# Substitutions in a minibinder against a Thiotrichales glyoxalase

The target, a glyoxalase from Thiotrichales: MLETLKKPGRFCWNGLVTHDVDGAKQFYSELFGWQMEDTVCGEMSLTILSVDGDEIGDIMKMPEDVGETPSMWGGYVTVEDVDLSAARAVKMGGAICVPAQDIPDCGRFCVIKDPQGAMLSLFSHSK

The starting minibinder: KKESKYMALAMAMELFAYLKFIDPDAEKKILKYLKKLSKSNDKEFKKVVKSLLKKGIKAFIEKN

Every structure and binding outcome here is a computational prediction, not a measurement.

## 1. Binder positions 4 and 14

Could changing serine 4 to arginine and glutamate 14 to tyrosine strengthen binding? Yes, it likely does. In the first helix, Ser4's hydrogen bond to target Glu55 gives way to Arg4's salt bridges with Glu37 and Glu55. Tyr14 gives up glutamate's hydrogen bond to target Ser121 but bonds to the Met119 backbone and packs against Met72, Gly74, Val111, Met119 and Leu120. Either substitution could be responsible. This mutant becomes the template, the design each new mutant is built on and compared with.

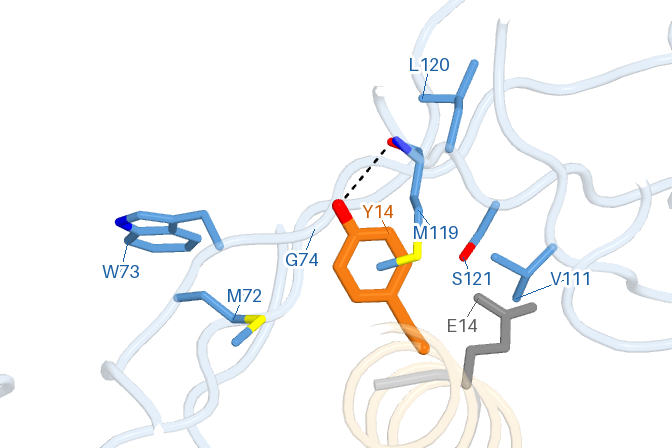
Glutamate 14 to tyrosine, old side chain gray and new orange, with target residues including Met72, Val111 and Met119 in blue. Throughout, dashed lines are the polar contacts of just the one model drawn; the discussion ignores those that don't recur across predictions.

## 2. Binder position 19

What is the expected effect of leucine 19 to lysine? Probably weaker binding. Leu19 rests against Val66 and Thr69 in a target loop, a patch that may suit a hydrocarbon better than a charge. Lysine's placement is too uncertain to confirm this.

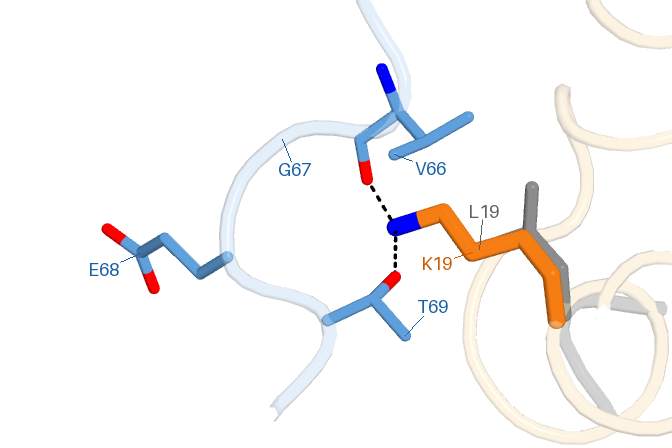
Leucine 19 to lysine, near target Val66 and Thr69.

## 3. Binder position 10

Is the alanine 10 to isoleucine mutant predicted to bind worse than the template? No, better. Alanine touches target Tyr76 and Phe109, while isoleucine also reaches Phe123, apparently filling more of this aromatic pocket. Ile10 joins the template.

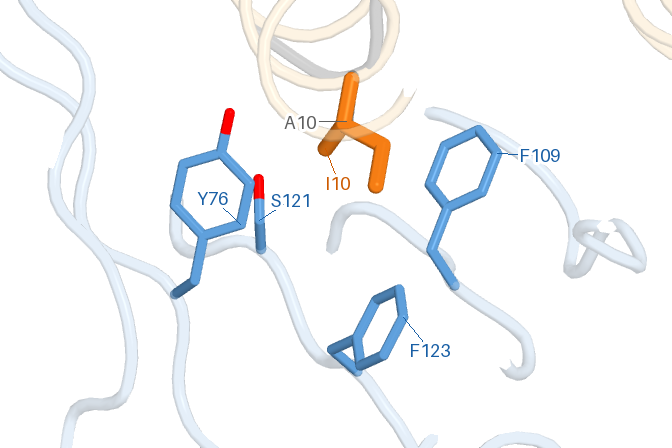
Alanine 10 to isoleucine, among target Tyr76, Phe109 and Phe123.

## 4. Binder position 5

Could lysine 5 to phenylalanine tighten binding? Yes, it likely does. Lysine touches only target Cys41, whereas the ring spreads across Thr39, Val40, Cys41, Met44 and Leu46. Covering this mostly nonpolar surface seems to outweigh losing binder Lys2's salt bridge to target Asp105. Phe5 is kept.

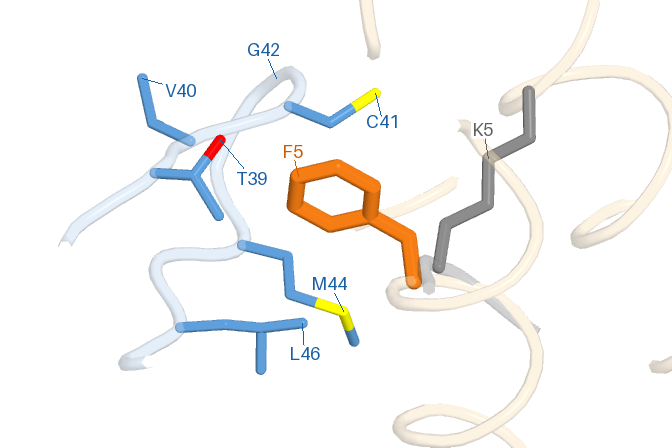
Lysine 5 to phenylalanine, beside target Thr39, Val40, Cys41, Met44 and Leu46.

## 5. Binder positions 7 and 29

What should methionine 7 to phenylalanine with lysine 29 to glycine do? Probably diminish binding. Phe7 retains methionine's contacts with target Trp13, Tyr76 and Phe123 and adds Met1. Gly29 still hydrogen-bonds to the target's Asp65 backbone, but lysine's packing is gone, and glycine may loosen the second helix. This mutant alone cannot separate the two effects.

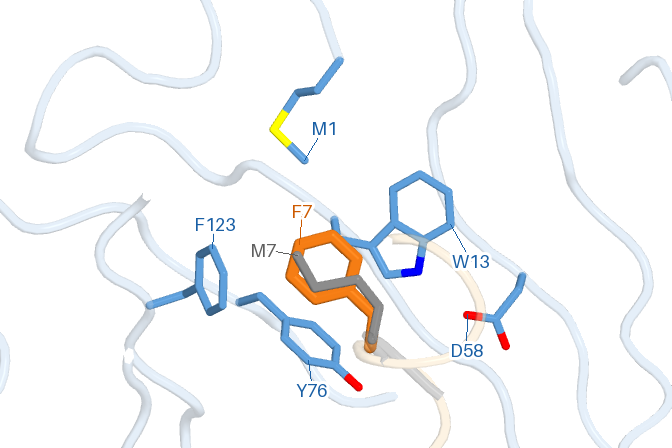
Methionine 7 to phenylalanine, near target Met1, Trp13, Tyr76 and Phe123.

## 6. Binder position 30

Is the isoleucine 30 to valine mutant expected to bind worse? No, about equally. Neither side chain makes lasting contact with the target, which may be why trimming one carbon matters little. The template keeps Ile30.

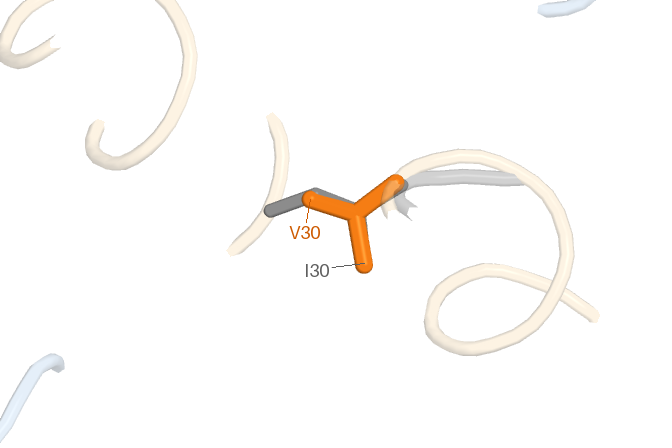
Isoleucine 30 to valine, with no target residue close enough to draw.

## 7. Binder position 11

Could methionine 11 to leucine improve binding? No, it likely reduces it. Both touch target Gly15, Val17 and Met60, but leucine trades Gly74 for Leu16. The longer, unbranched methionine may fit better against strands where glycines leave room.

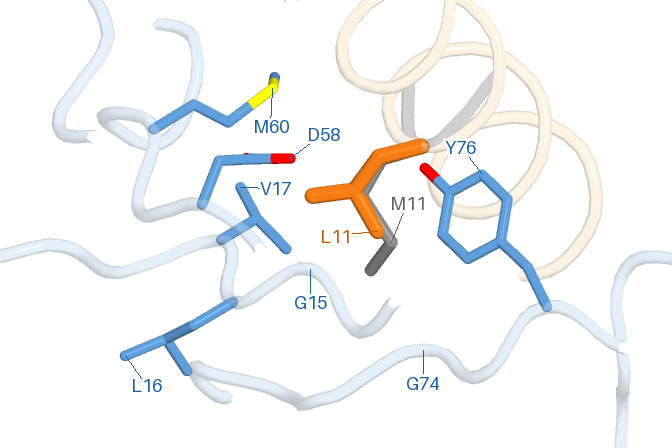
Methionine 11 to leucine, near target Gly15, Val17, Met60 and Gly74.

## 8. Binder position 33

What outcome is expected from tyrosine 33 to methionine? Probably poorer binding. From the second helix, tyrosine lies against target Pro63, which methionine only grazes. Aromatic rings stack well on proline, so that lost contact is a plausible cause.

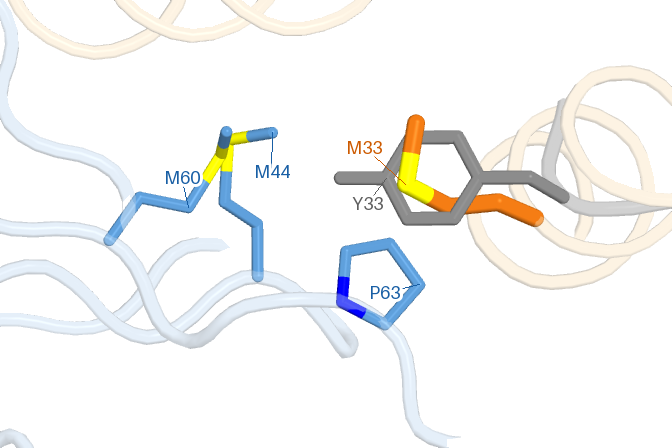
Tyrosine 33 to methionine, near target Met44, Met60 and Pro63.

## 9. Binder position 10

Is the isoleucine 10 to threonine mutant predicted to bind worse? Yes. Threonine gains a hydrogen bond to target Tyr76 but, like alanine, falls short of Phe123. Nonpolar bulk appears more valuable in this pocket than a polar bond.

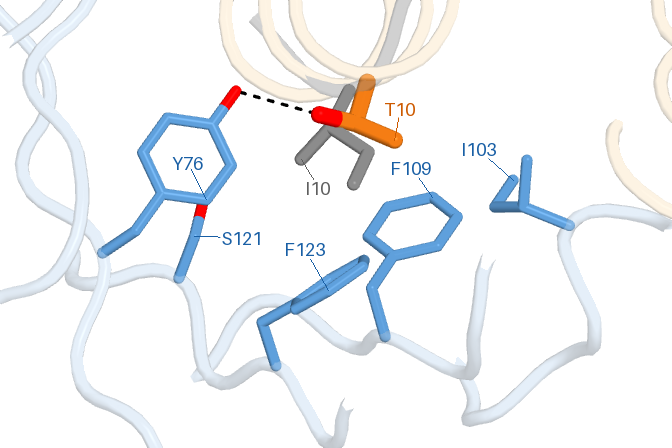
Isoleucine 10 to threonine, among target Tyr76, Ile103, Phe109 and Phe123.

## 10. Binder position 13

Could methionine 13 to glutamate boost binding? No, it likely weakens it greatly. Met13 lies on target Val98 and Phe109, where burying a carboxylate would be costly. That explanation is tentative, since glutamate cannot be placed reliably.

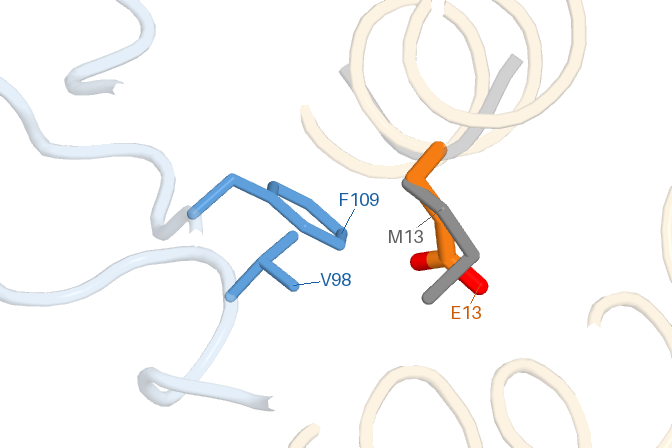
Methionine 13 to glutamate, beside target Val98 and Phe109.

## 11. Binder position 9

What is the expected result of leucine 9 to phenylalanine? Probably much weaker binding. Leucine contacts target Met44, but the ring meets Phe109 instead, and binder Phe5 also loses Met44. The larger side chain may disturb how the first helix sits.

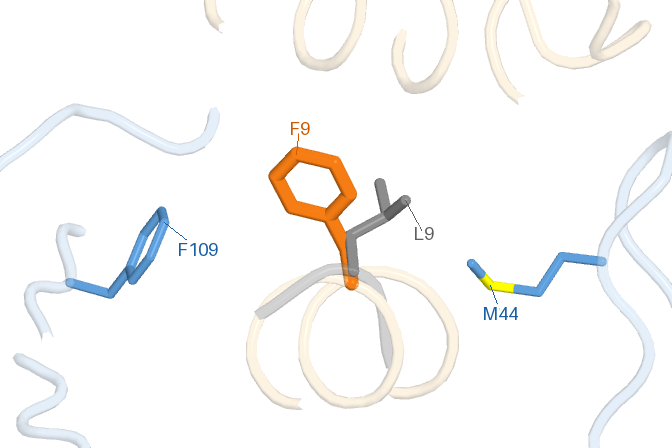
Leucine 9 to phenylalanine, with target Met44 and Phe109.

## 12. Binder position 21

Is the phenylalanine 21 to glutamate mutant predicted to bind worse? No, better. Near the end of the first helix, phenylalanine merely brushes target Lys113, while glutamate forms a salt bridge with it. An opposite charge seems the better partner, and Glu21 enters the template.

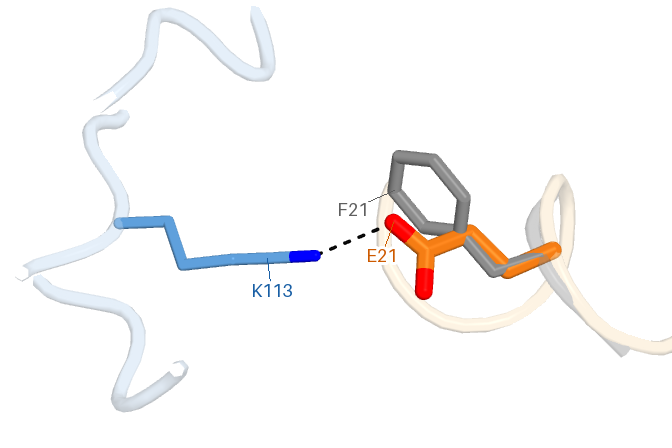
Phenylalanine 21 to glutamate, beside target Lys113.

## 13. Binder position 7

Could methionine 7 to phenylalanine, on its own, strengthen binding? No, binding likely stays level. The ring again keeps target Trp13, Tyr76 and Phe123 and adds Met1. This points to Gly29 as the liability in mutant 5, although the template has since gained Glu21. Met7 stays.

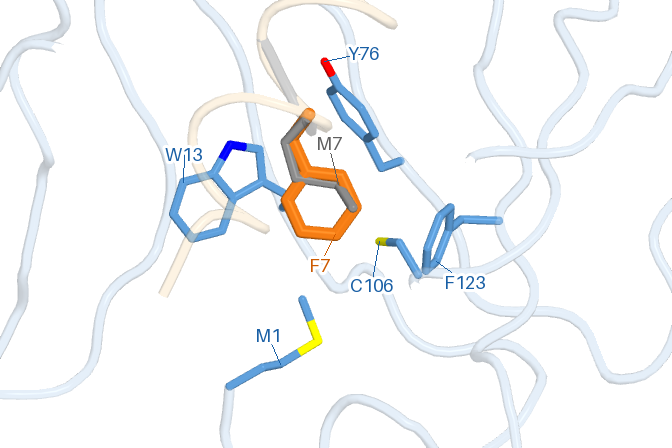
Methionine 7 to phenylalanine, near target Met1, Trp13, Tyr76 and Phe123.

## 14. Binder positions 29 and 32

What is expected from lysine 29 to valine with lysine 32 to arginine? Probably diminished binding. Val29 touches target Pro63, Asp65 and Val66 but lacks lysine's hydrogen bond to the Asp65 backbone. Arg32 preserves the existing salt bridge to Asp65. Valine looks the likelier cause, though neither substitution is isolated.

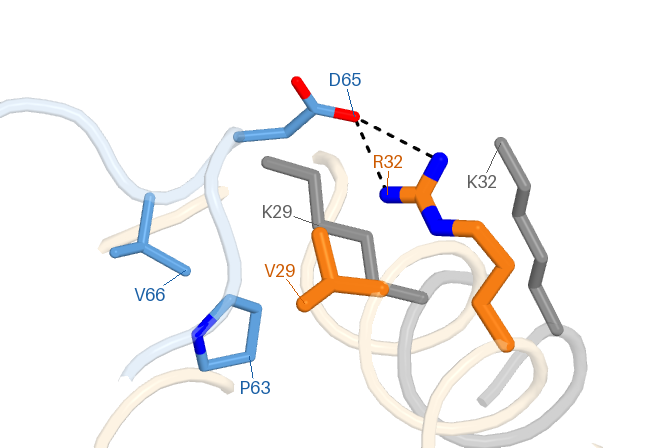
Lysine 29 to valine and lysine 32 to arginine, near target Pro63, Asp65 and Val66.

## 15. Binder position 23

Is the aspartate 23 to asparagine mutant predicted to bind worse? Yes, far worse. This loop aspartate has no stable target contact, and asparagine only skims target Val66. Elsewhere, binder Met11 loses target Met60 and binder Phe16 loses target Pro63. The contacts hardly explain so large a drop; aspartate may stabilize the turn between the helices.

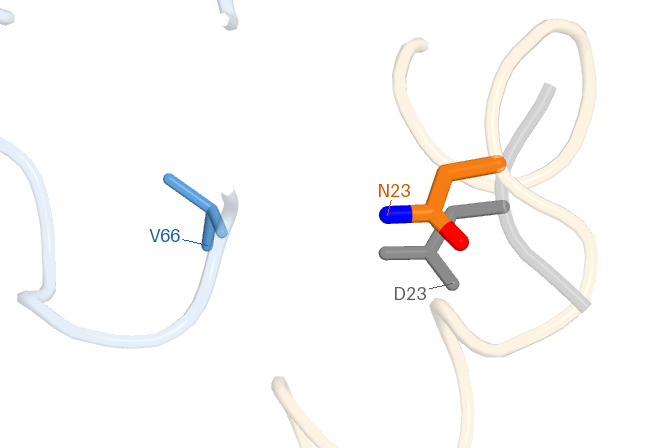
Aspartate 23 to asparagine, near target Val66.

## 16. Binder position 45

Could phenylalanine 45 to tyrosine enhance binding? No, it likely reduces it. This third-helix ring keeps target Cys41 but exchanges Met44 for Gly42, while binder Phe5 loses target Thr39 and Val40. The added hydroxyl may crowd this nonpolar cluster.

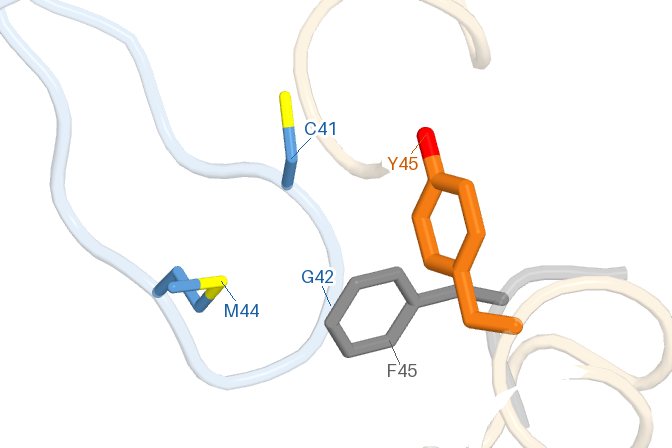
Phenylalanine 45 to tyrosine, beside target Cys41, Gly42 and Met44.

## 17. Binder position 60

What should phenylalanine 60 to methionine do? Probably leave binding unchanged. Both reach target Val98 from the third helix, suggesting that this contact does not need a ring. The template retains Phe60.

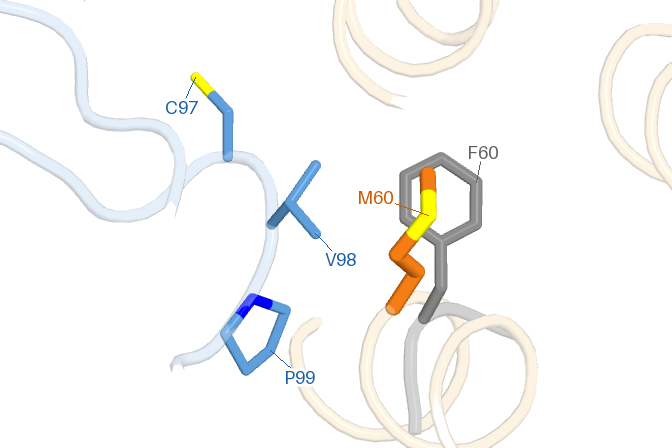
Phenylalanine 60 to methionine, near target Cys97, Val98 and Pro99.

## 18. Binder position 29

Is the lysine 29 to alanine mutant expected to bind worse? Yes. Alanine still touches target Asp65 but loses the hydrogen bond to its backbone. Together with the glycine and valine mutants, this suggests that lysine's long, positive side chain suits this acidic loop.

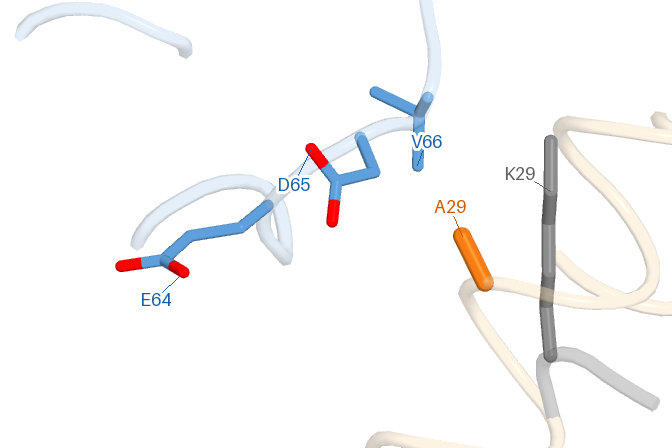
Lysine 29 to alanine, near target Glu64, Asp65 and Val66.

## 19. Binder position 12

Could alanine 12 to lysine raise affinity? No, it likely lowers it sharply. Alanine scarcely reaches target Met60, whereas lysine presses against Met44 and Met60, and binder Phe5 loses target Thr39 and Val40. A long, charged side chain probably fits poorly between these methionines.

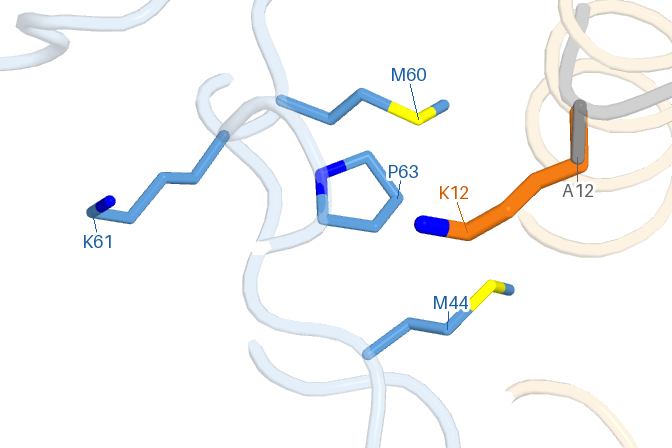
Alanine 12 to lysine, near target Met44 and Met60.

## What the target favors

The best design is mutant 12, with Arg4, Phe5, Ile10, Tyr14 and Glu21. Its modelled interface is confident, and it is predicted to bind far better than the starting design.

Its sequence: KKERFYMALIMAMYLFAYLKEIDPDAEKKILKYLKKLSKSNDKEFKKVVKSLLKKGIKAFIEKN

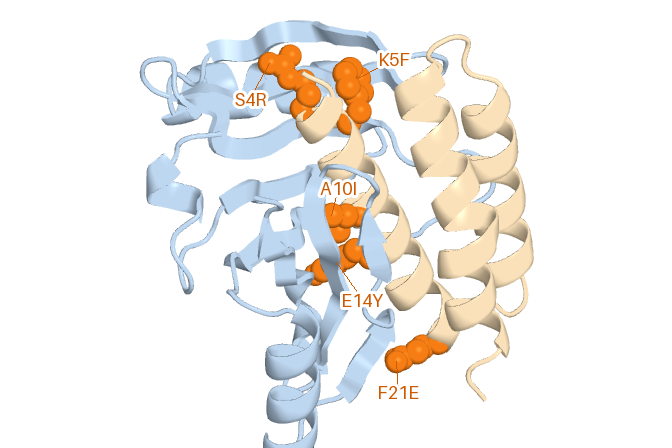
The final complex, target pale blue and binder pale orange, with side chains that differ from the start as orange spheres.

The predictions favor a largely nonpolar first helix laid against the target's strands. Binder Phe5 covers the surface around target Cys41 and Met44, and binder Ile10 fills the pocket of target Tyr76, Phe109 and Phe123. Position 7 accepts methionine or phenylalanine, while Leu9, Met11, Ala12, Met13 and Leu19 are best retained. Tyr14, against target Met119, is favored as a pair with Arg4.

Charges do best opposite a partner: binder Arg4 by target Glu37 and Glu55, Glu21 by target Lys113, and Lys29 by target Asp65. Beyond the first helix, the predictions also favor keeping the binder's Asp23, Tyr33 and Phase-matched ring at position 45, phenylalanine. They disfavor charges at 12, 13 and 19, a larger ring in place of leucine 9, hydroxyls at 10 and 45, and short side chains at 29.